# A nanobody against HypA

The target is the hydrogenase maturation factor HypA from a Thermoplasmatota archaeon.

Target sequence: MEAYRKETMHEYSVMRQLVSALLDELEEKGVNKAKEVRIEVGELSFLGNEQLKFAFRTLSKDTILEGAELKVINVESKVRCEECGYEGSVNYSDDPAFHYNVPVISCPECGSNPDIIKGKETKIVGVTAVEEDDET

Starting nanobody, numbered sequentially like the target: QVQLQESGGGLVQAGGSLRLSCKASGIILSLYINTWYRQAPGKERELVALITKSGDTMTVDSVKGRFTISRDNVQNTVYLEMNNLKPEDTAVYYCNAFTVKGSREYWGQGTQVTVSS

Structure prediction before any mutation:
């Protein structure tokens, strides 16, 4: 089985991009304060939830996101194997080495290299704003 | 002109200790998230530790309990105290300062740490 080491800065780098994009969008929409941000995290990204939450808290300091809770929604994988016709999920959730050794994604039926349809991306899926009269 | 200058690297025996310093000029480090990264030969650069604007810290699991990041705001310097060093800690260590406000990021040139077995 081939594996490669996941860079440890990945969660912070991902969150830097998401927070920057979110702040631009919230400014455009006139949002003054957020209390919750929801993101989808694909299981084939192998991102650590605690590391993502720490990165969010760190990057949100001194912004309208400060103090907001990050809700992480894990998204199940979907692959399609052209060799054998398998279409479904793959499961790597039991590997304790997620932070260091990302597995090579293989078709669970035949072992060939499948097309990844879903489960690699991370994206913001929602924001809950704070109403002004809730802050006294 | 902004400059981050790392120092304190060198050759050390396994089990030994080093303290890296990153002195900044042209910026005030406490207005930035300060991060130490490292890059071993043939590997991608990886985060090792960071300290937030307010002074909260994080270290990655591989160095937890062995490395400590700190900042001296009077000296405008960030430190990485490295204890119980292992050969796998051998890398070039880089200082980084980043803030989302204005998307400003600065890098030092790096300092070599070599841990012999």
């Amino acid at each position: 089985m081939e594996a490669y080491r996941k860079e440890t800065m990945h969660e912070y780098s991902v969150m830097r991009q998401l927070v920057s994009a979110l702040l631009d969008e919230l400014e455009e929409k006139g949002v003054n304060k957020a209390k919750e941000v929801r993101i989808e995290v694909g299981e084939l990204s192998f991102l650590g939830n605690e590391q993502l939450k720490f990165a969010f808290r760190t990057l949100s300091k001194d912004t309208i996101l400060e103090g907001a809770e990050l809700k992480v929604i894990n998204v199940e994988s979907k692959v399609r194997c052209e060799e054998c016709g398998y279409e479904g999920s793959v499961n790597y959730s039991d590997d304790p080495a997620f932070h260091y050794n990302v597995p090579v994604i293989s078709c669970p039926e035949c072992g060939s290299n499948p097309d990844i349809i879903k489960g690699k991306e991370t994206k913001i899926v929602g924001v809950t704003a704070v109403e002004e009269d809730d802050e006294t | 002109q902004v400059q981050l200058q790392e120092s304190g690297g060198g050759l050390v025996q396994a089990g030994g200790s080093l303290r890296l310093s990153c002195k900044a000029s042209g910026i005030i480090l406490s207005l930035y998230i300060n991060t130490w990264y490292r890059q071993a030969p043939g590997k991608e650069r990886e985060l090792v530790a960071l300290i937030t604007k307010s002074g909260d810290t994080m270290t990655v699991d591989s160095v937890k309990g062995r490395f400590t990041i700190s900042r001296d705001n009077v000296q405008n310097t960030v430190y990485l105290e490295m204890n119980n060093l292992k050969p796998e800690d051998t890398a070039v260590y880089y200082c980084n300062a980043f803030t989302v406000k204005g998307s400003r990021e600065y890098w030092g040139q790096g300092t070599q740490v070599t841990v012999s077995s």

Every structure here, and every gain, loss or tie, is a computed estimate rather than a measurement.

## CDR3 and CDR2

The first mutant, F98→L in CDR3, scores far below the starting design. The binder's F98 lies against target R16 and L59, whereas leucine leaves the complex without a reliable placement. Leucine keeps the hydrophobicity but loses the flat ring, which probably suits both the arginine and the leucine opposite.

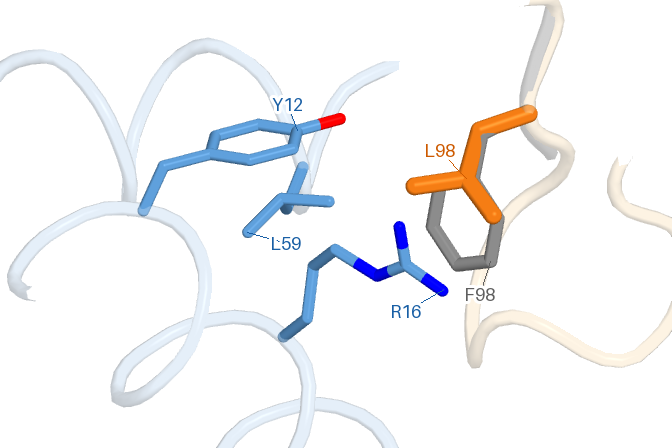
F98→L near target Y12, R16 and L59, overlaid on the earlier pose, with the old side chain gray, the new one orange and target residues blue. These views use one predicted model apiece and draw its polar contacts as dashes; the text goes by what most predictions agree on, which may be fewer bonds.

With T52→I in CDR2, predicted binding is reduced. Threonine only grazes target T58, and the isoleucine mutant cannot be docked with confidence. Extra bulk or the missing hydroxyl could be responsible.

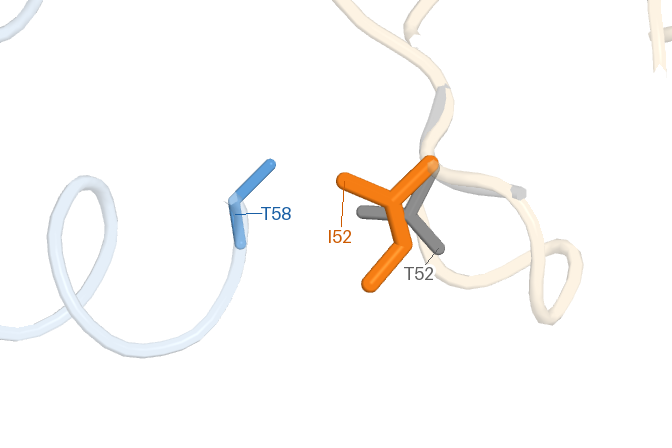
T52→I near target T58, overlaid on the earlier pose.

Combining S54→G in CDR2 with F98→G gives a far inferior score. The binder gives up a faint touch on target K61 and the ring against target R16 and L59, and no dependable complex emerges. The ring is the likelier culprit, though the substitutions are not separated.

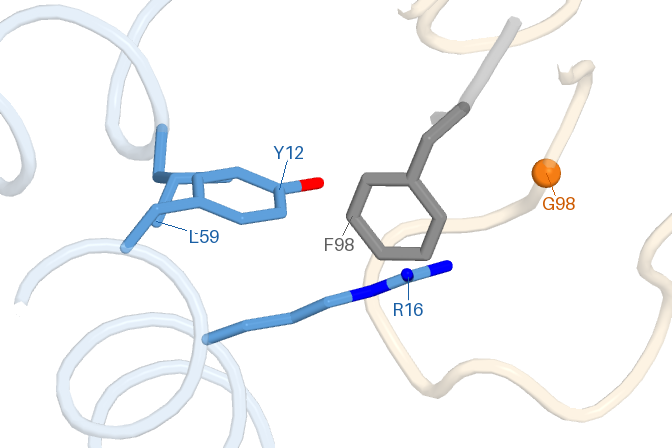
F98→G with target Y12, R16 and L59.

The pair S54→N and F98→L is expected to be a much weaker binder. Its placement is again uncertain. F98→L does this alone, so we learn little about asparagine beside target K61, except that it brings no rescue.

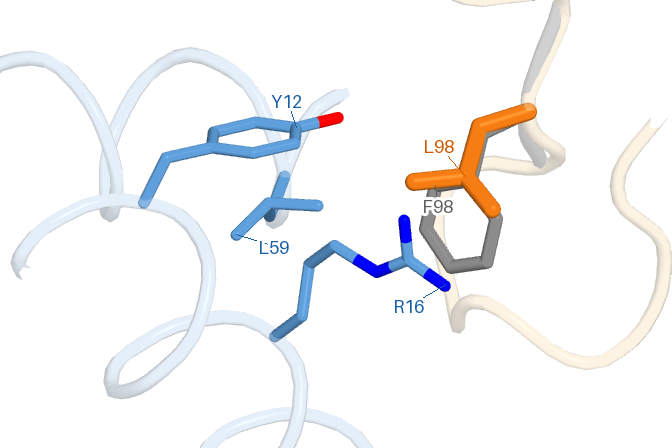
F98→L near target Y12, R16 and L59, overlaid on the earlier pose.

S54→D improves predicted binding. Where serine hardly reaches target K61, aspartate rests against it and forms a salt bridge, while binder V60 picks up target M9. Pairing a negative charge with this loop lysine plausibly explains the gain. This mutant becomes the incumbent, the design that subsequent mutants start from and are compared with.

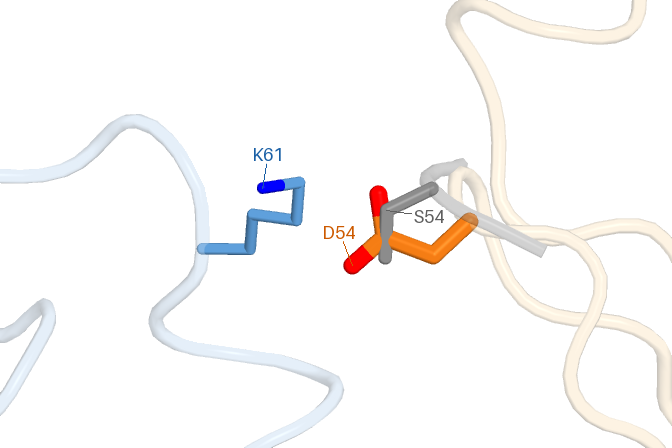
S54→D with target K61.

## The target's helical face

A mutant carrying L50→F in CDR2 and V100→Y in CDR3 scores below the incumbent. Phenylalanine keeps leucine's contact with target Y12 and adds target F54. Tyrosine retains valine's contacts with target V19, L23 and L59, reaches R16 and S20, and hydrogen-bonds to the R16 backbone.

However, the nanobody moves: its I33 loses target T58 and L59, and its M58 loses target M9. The larger side chains may gain local contacts at the expense of the overall fit, though neither can be blamed individually.

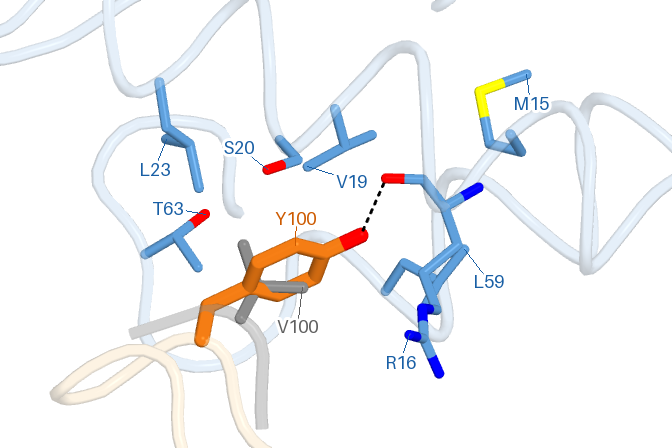
V100→Y with target M15, R16, V19, S20, L23, L59 and T63.

Predicted binding is greatly reduced by F98→M. The model finds no convincing complex, suggesting that a flexible hydrophobic chain cannot replace a rigid ring against target R16 and L59.

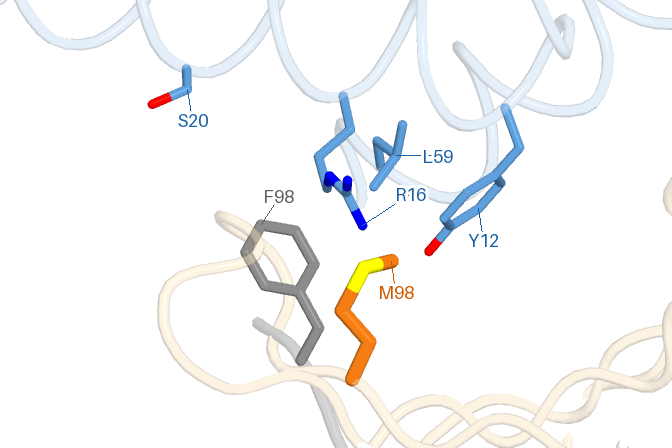
F98→M with target Y12, R16, S20 and L59.

L50→E is far inferior by the score. Leucine sits against target Y12, and glutamate leaves the binding mode unresolved. Burying a charge beside that aromatic ring is probably costly.

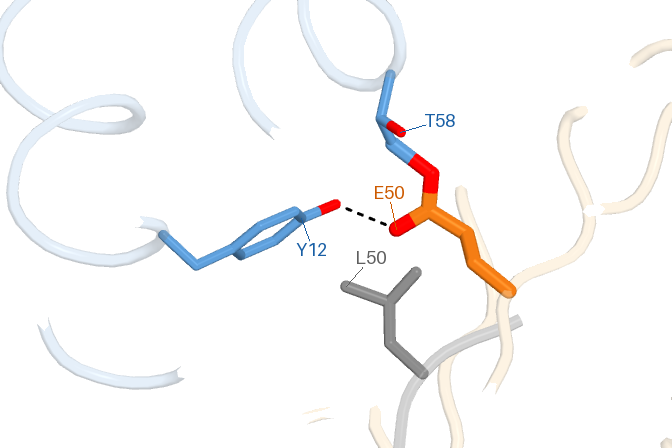
L50→E with target Y12 and T58.

After E105→D in CDR3, predicted binding is essentially unchanged. The shorter acid preserves the salt bridge to target R16, so either length seems adequate. Elsewhere, binder L47 and M58 trade target M9 for H10, and binder V60 loses M9. The incumbent keeps its glutamate.

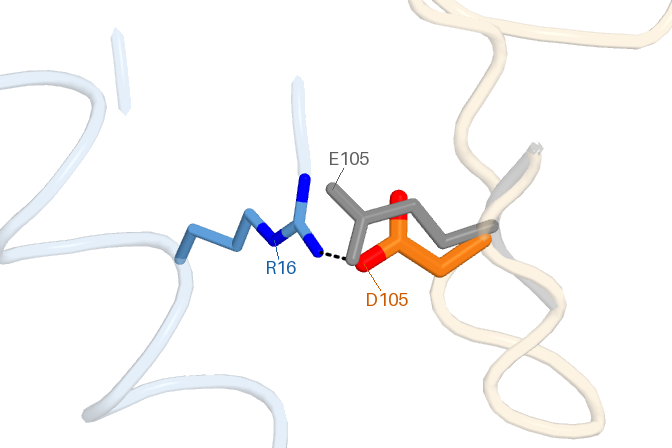
E105→D with target R16.

F98→V scores far below the incumbent and yields no trustworthy arrangement. Short, branched valine presumably cannot cover the surface that phenylalanine occupies on target R16 and L59.

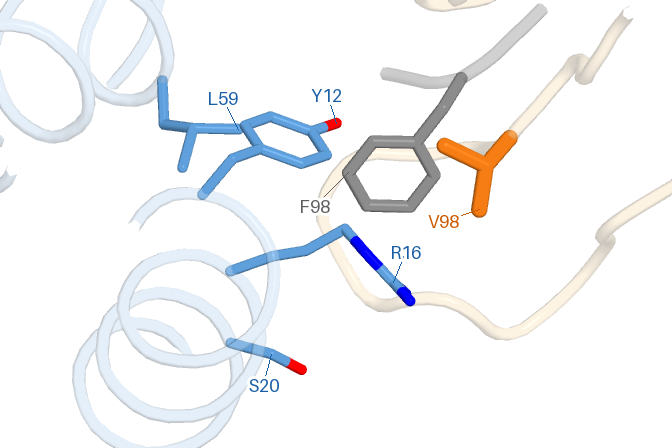
F98→V with target Y12, R16, S20 and L59.

The V100→A mutant is expected to be a stronger binder. Valine presses against target V19, L23 and L59, while alanine only brushes these and T63. The nanobody resettles, and its K53 gains a hydrogen bond to the backbone of target K61. Less bulk in CDR3 may let CDR2 sit more favorably, which would also fit the result with tyrosine here. The incumbent now carries S54→D and V100→A.

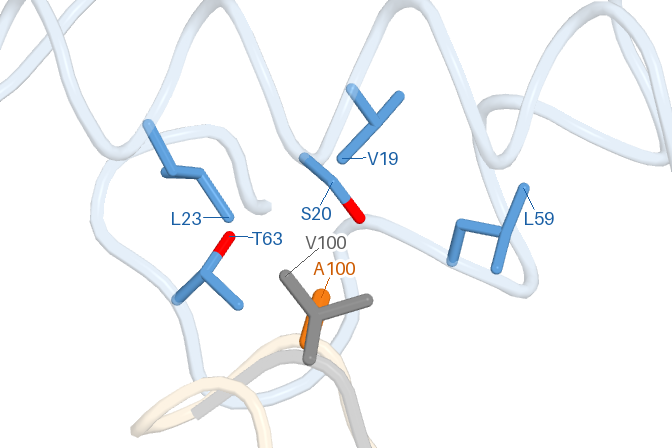
V100→A with target V19, S20, L23, L59 and T63.

## The target loop from K61 to T63

K53→M in CDR2 scores about level with the incumbent. Methionine still leans on target K61, but loses lysine's hydrogen bond to that backbone and its salt bridge with target D62. These polar links appear dispensable, perhaps because water competes for them. That also cautions against crediting the hydrogen bond alone for the previous gain.

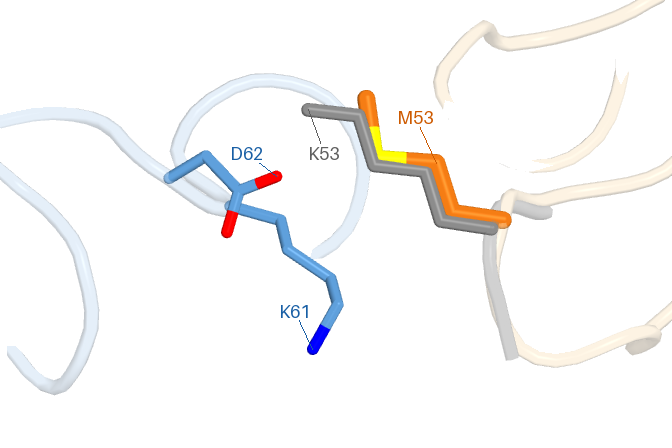
K53→M with target K61 and D62.

Making K53→M together with K101→R in CDR3 leaves predicted binding about the same. Methionine again keeps only its contact with target K61, and arginine lies against target D62 as lysine does.

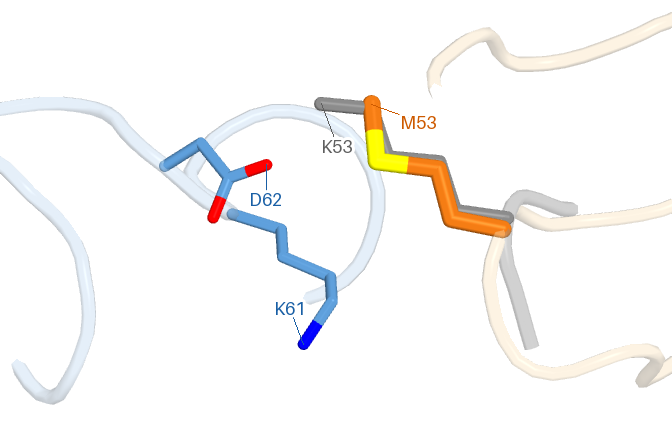
K53→M with target K61 and D62.

On its own, K101→R is neither superior nor inferior by the score. Arginine skims target D62 and T63, replacing lysine's firmer contact with D62. Either basic residue seems acceptable near this acid, and the incumbent retains both lysines.

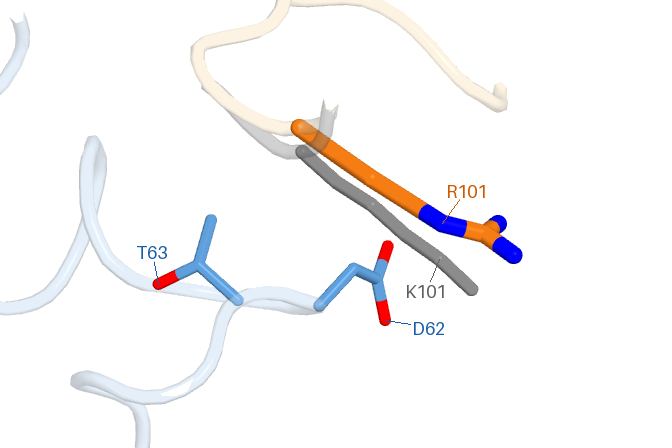
K101→R with target D62 and T63.

## Around target Y12, F54 and L59

With F98→Q, predicted binding is sharply reduced, and the nanobody has no well-defined position. A polar amide appears to be a poor substitute for the ring against target R16 and L59.

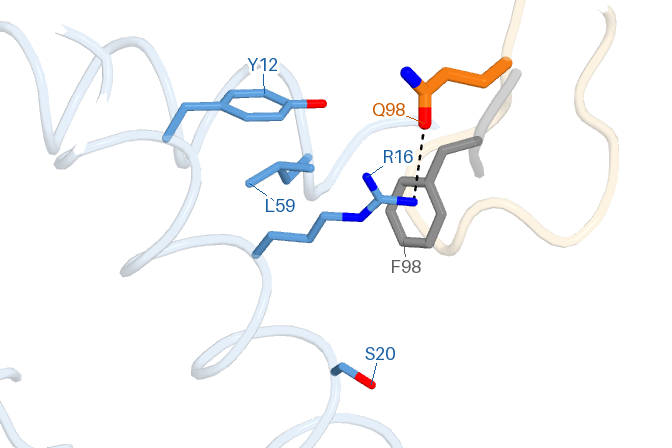
F98→Q with target Y12, R16, S20 and L59.

The combination of L50→F and T52→L scores far below the incumbent. Binder L50 and T52 contact target Y12 and T58, respectively, and enlarging both leaves no credible docking. Crowding would fit the earlier results at these positions, but this pair cannot show each substitution's share.

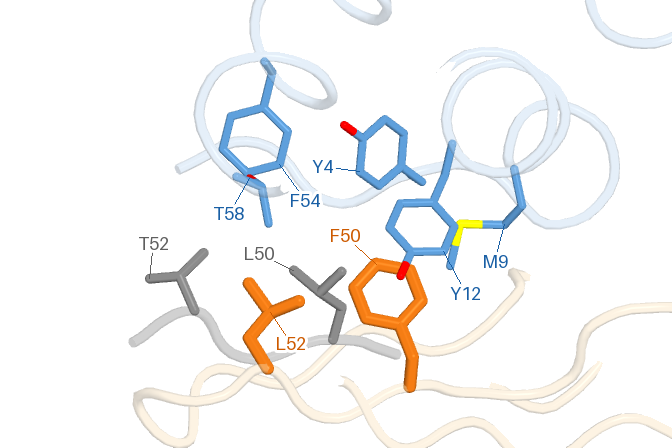
L50→F and T52→L with target Y4, M9, Y12, F54 and T58.

D56→E in CDR2 together with F98→Y is superior by the score. Aspartate has no consistent partner, whereas the longer glutamate reaches target F54. Tyrosine preserves the ring's contacts with target R16 and L59. Binder L47 also gains target H10, and binder L50 gains target F54.

The benefit could come from either substitution or both, but tyrosine's acceptability supports the idea that position 98 needs an aromatic ring. Both substitutions pass into the incumbent.

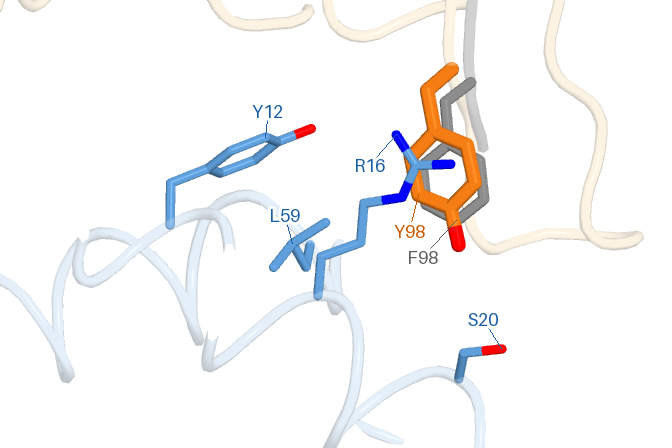
F98→Y with target Y12, R16, S20 and L59.

I33→V in CDR1 with Y98→G is expected to be a far weaker binder. Isoleucine contacts target Y12, T58 and L59, and tyrosine contacts target R16 and L59. Trimming both leaves the complex undetermined. Losing the ring is probably enough, so valine's own effect remains unknown.

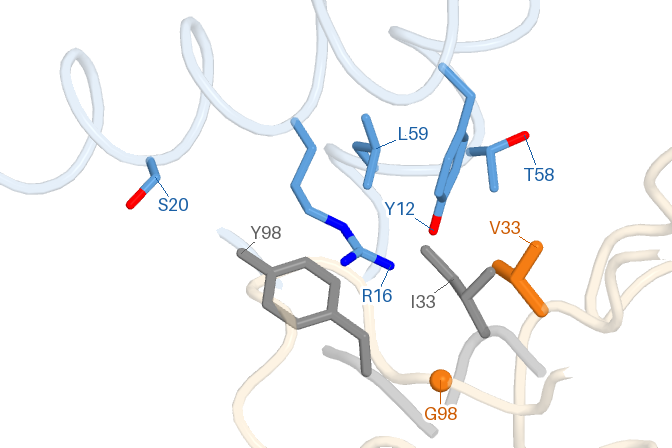
I33→V and Y98→G with target Y12, R16, S20, T58 and L59.

## What HypA wants from a binder

The best design carries S54→D, D56→E, F98→Y and V100→A. It scores far above the start, and its interface is predicted with confidence.

Final sequence: QVQLQESGGGLVQAGGSLRLSCKASGIILSLYINTWYRQAPGKERELVALITKDGETMTVDSVKGRFTISRDNVQNTVYLEMNNLKPEDTAVYYCNAYTAKGSREYWGQGTQVTVSS

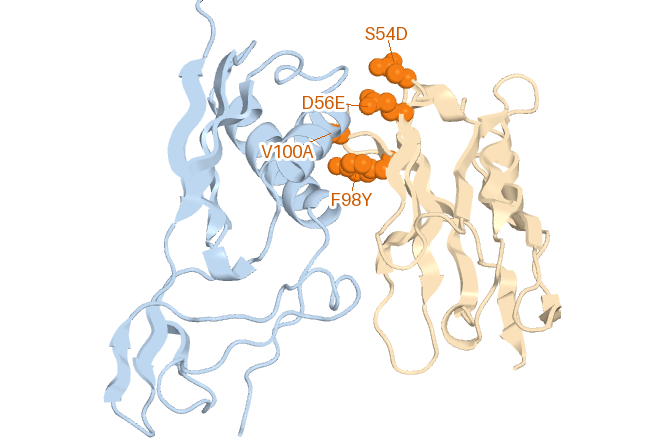
The final complex, with the target pale blue, the binder pale orange and side chains that differ from the start as orange spheres.

Above all, the predictions favor an aromatic ring at binder position 98, against target R16 and L59. Phenylalanine and tyrosine are accommodated, while every mutant lacking the ring scores far lower. Hydrophobic binder residues I33, L47, L50 and M58 cover the neighboring surface formed by target H10, Y12, F54, T58 and L59, although only L50 is tested alone.

The predictions also favor modest size: leucine at binder position 50, threonine at 52 and alanine at 100. They prefer aspartate at binder position 54 to pair with target K61, and accept either acid at 105 opposite target R16. Glutamate at 56 reaches target F54, though its separate value is untested. Binder positions 53 and 101 tolerate the alternatives tried.

The changes to avoid, by these estimates, are removing the ring at 98, placing an acid at 50, and adding bulk around 50, 52 and 100, even when that bulk makes new contacts.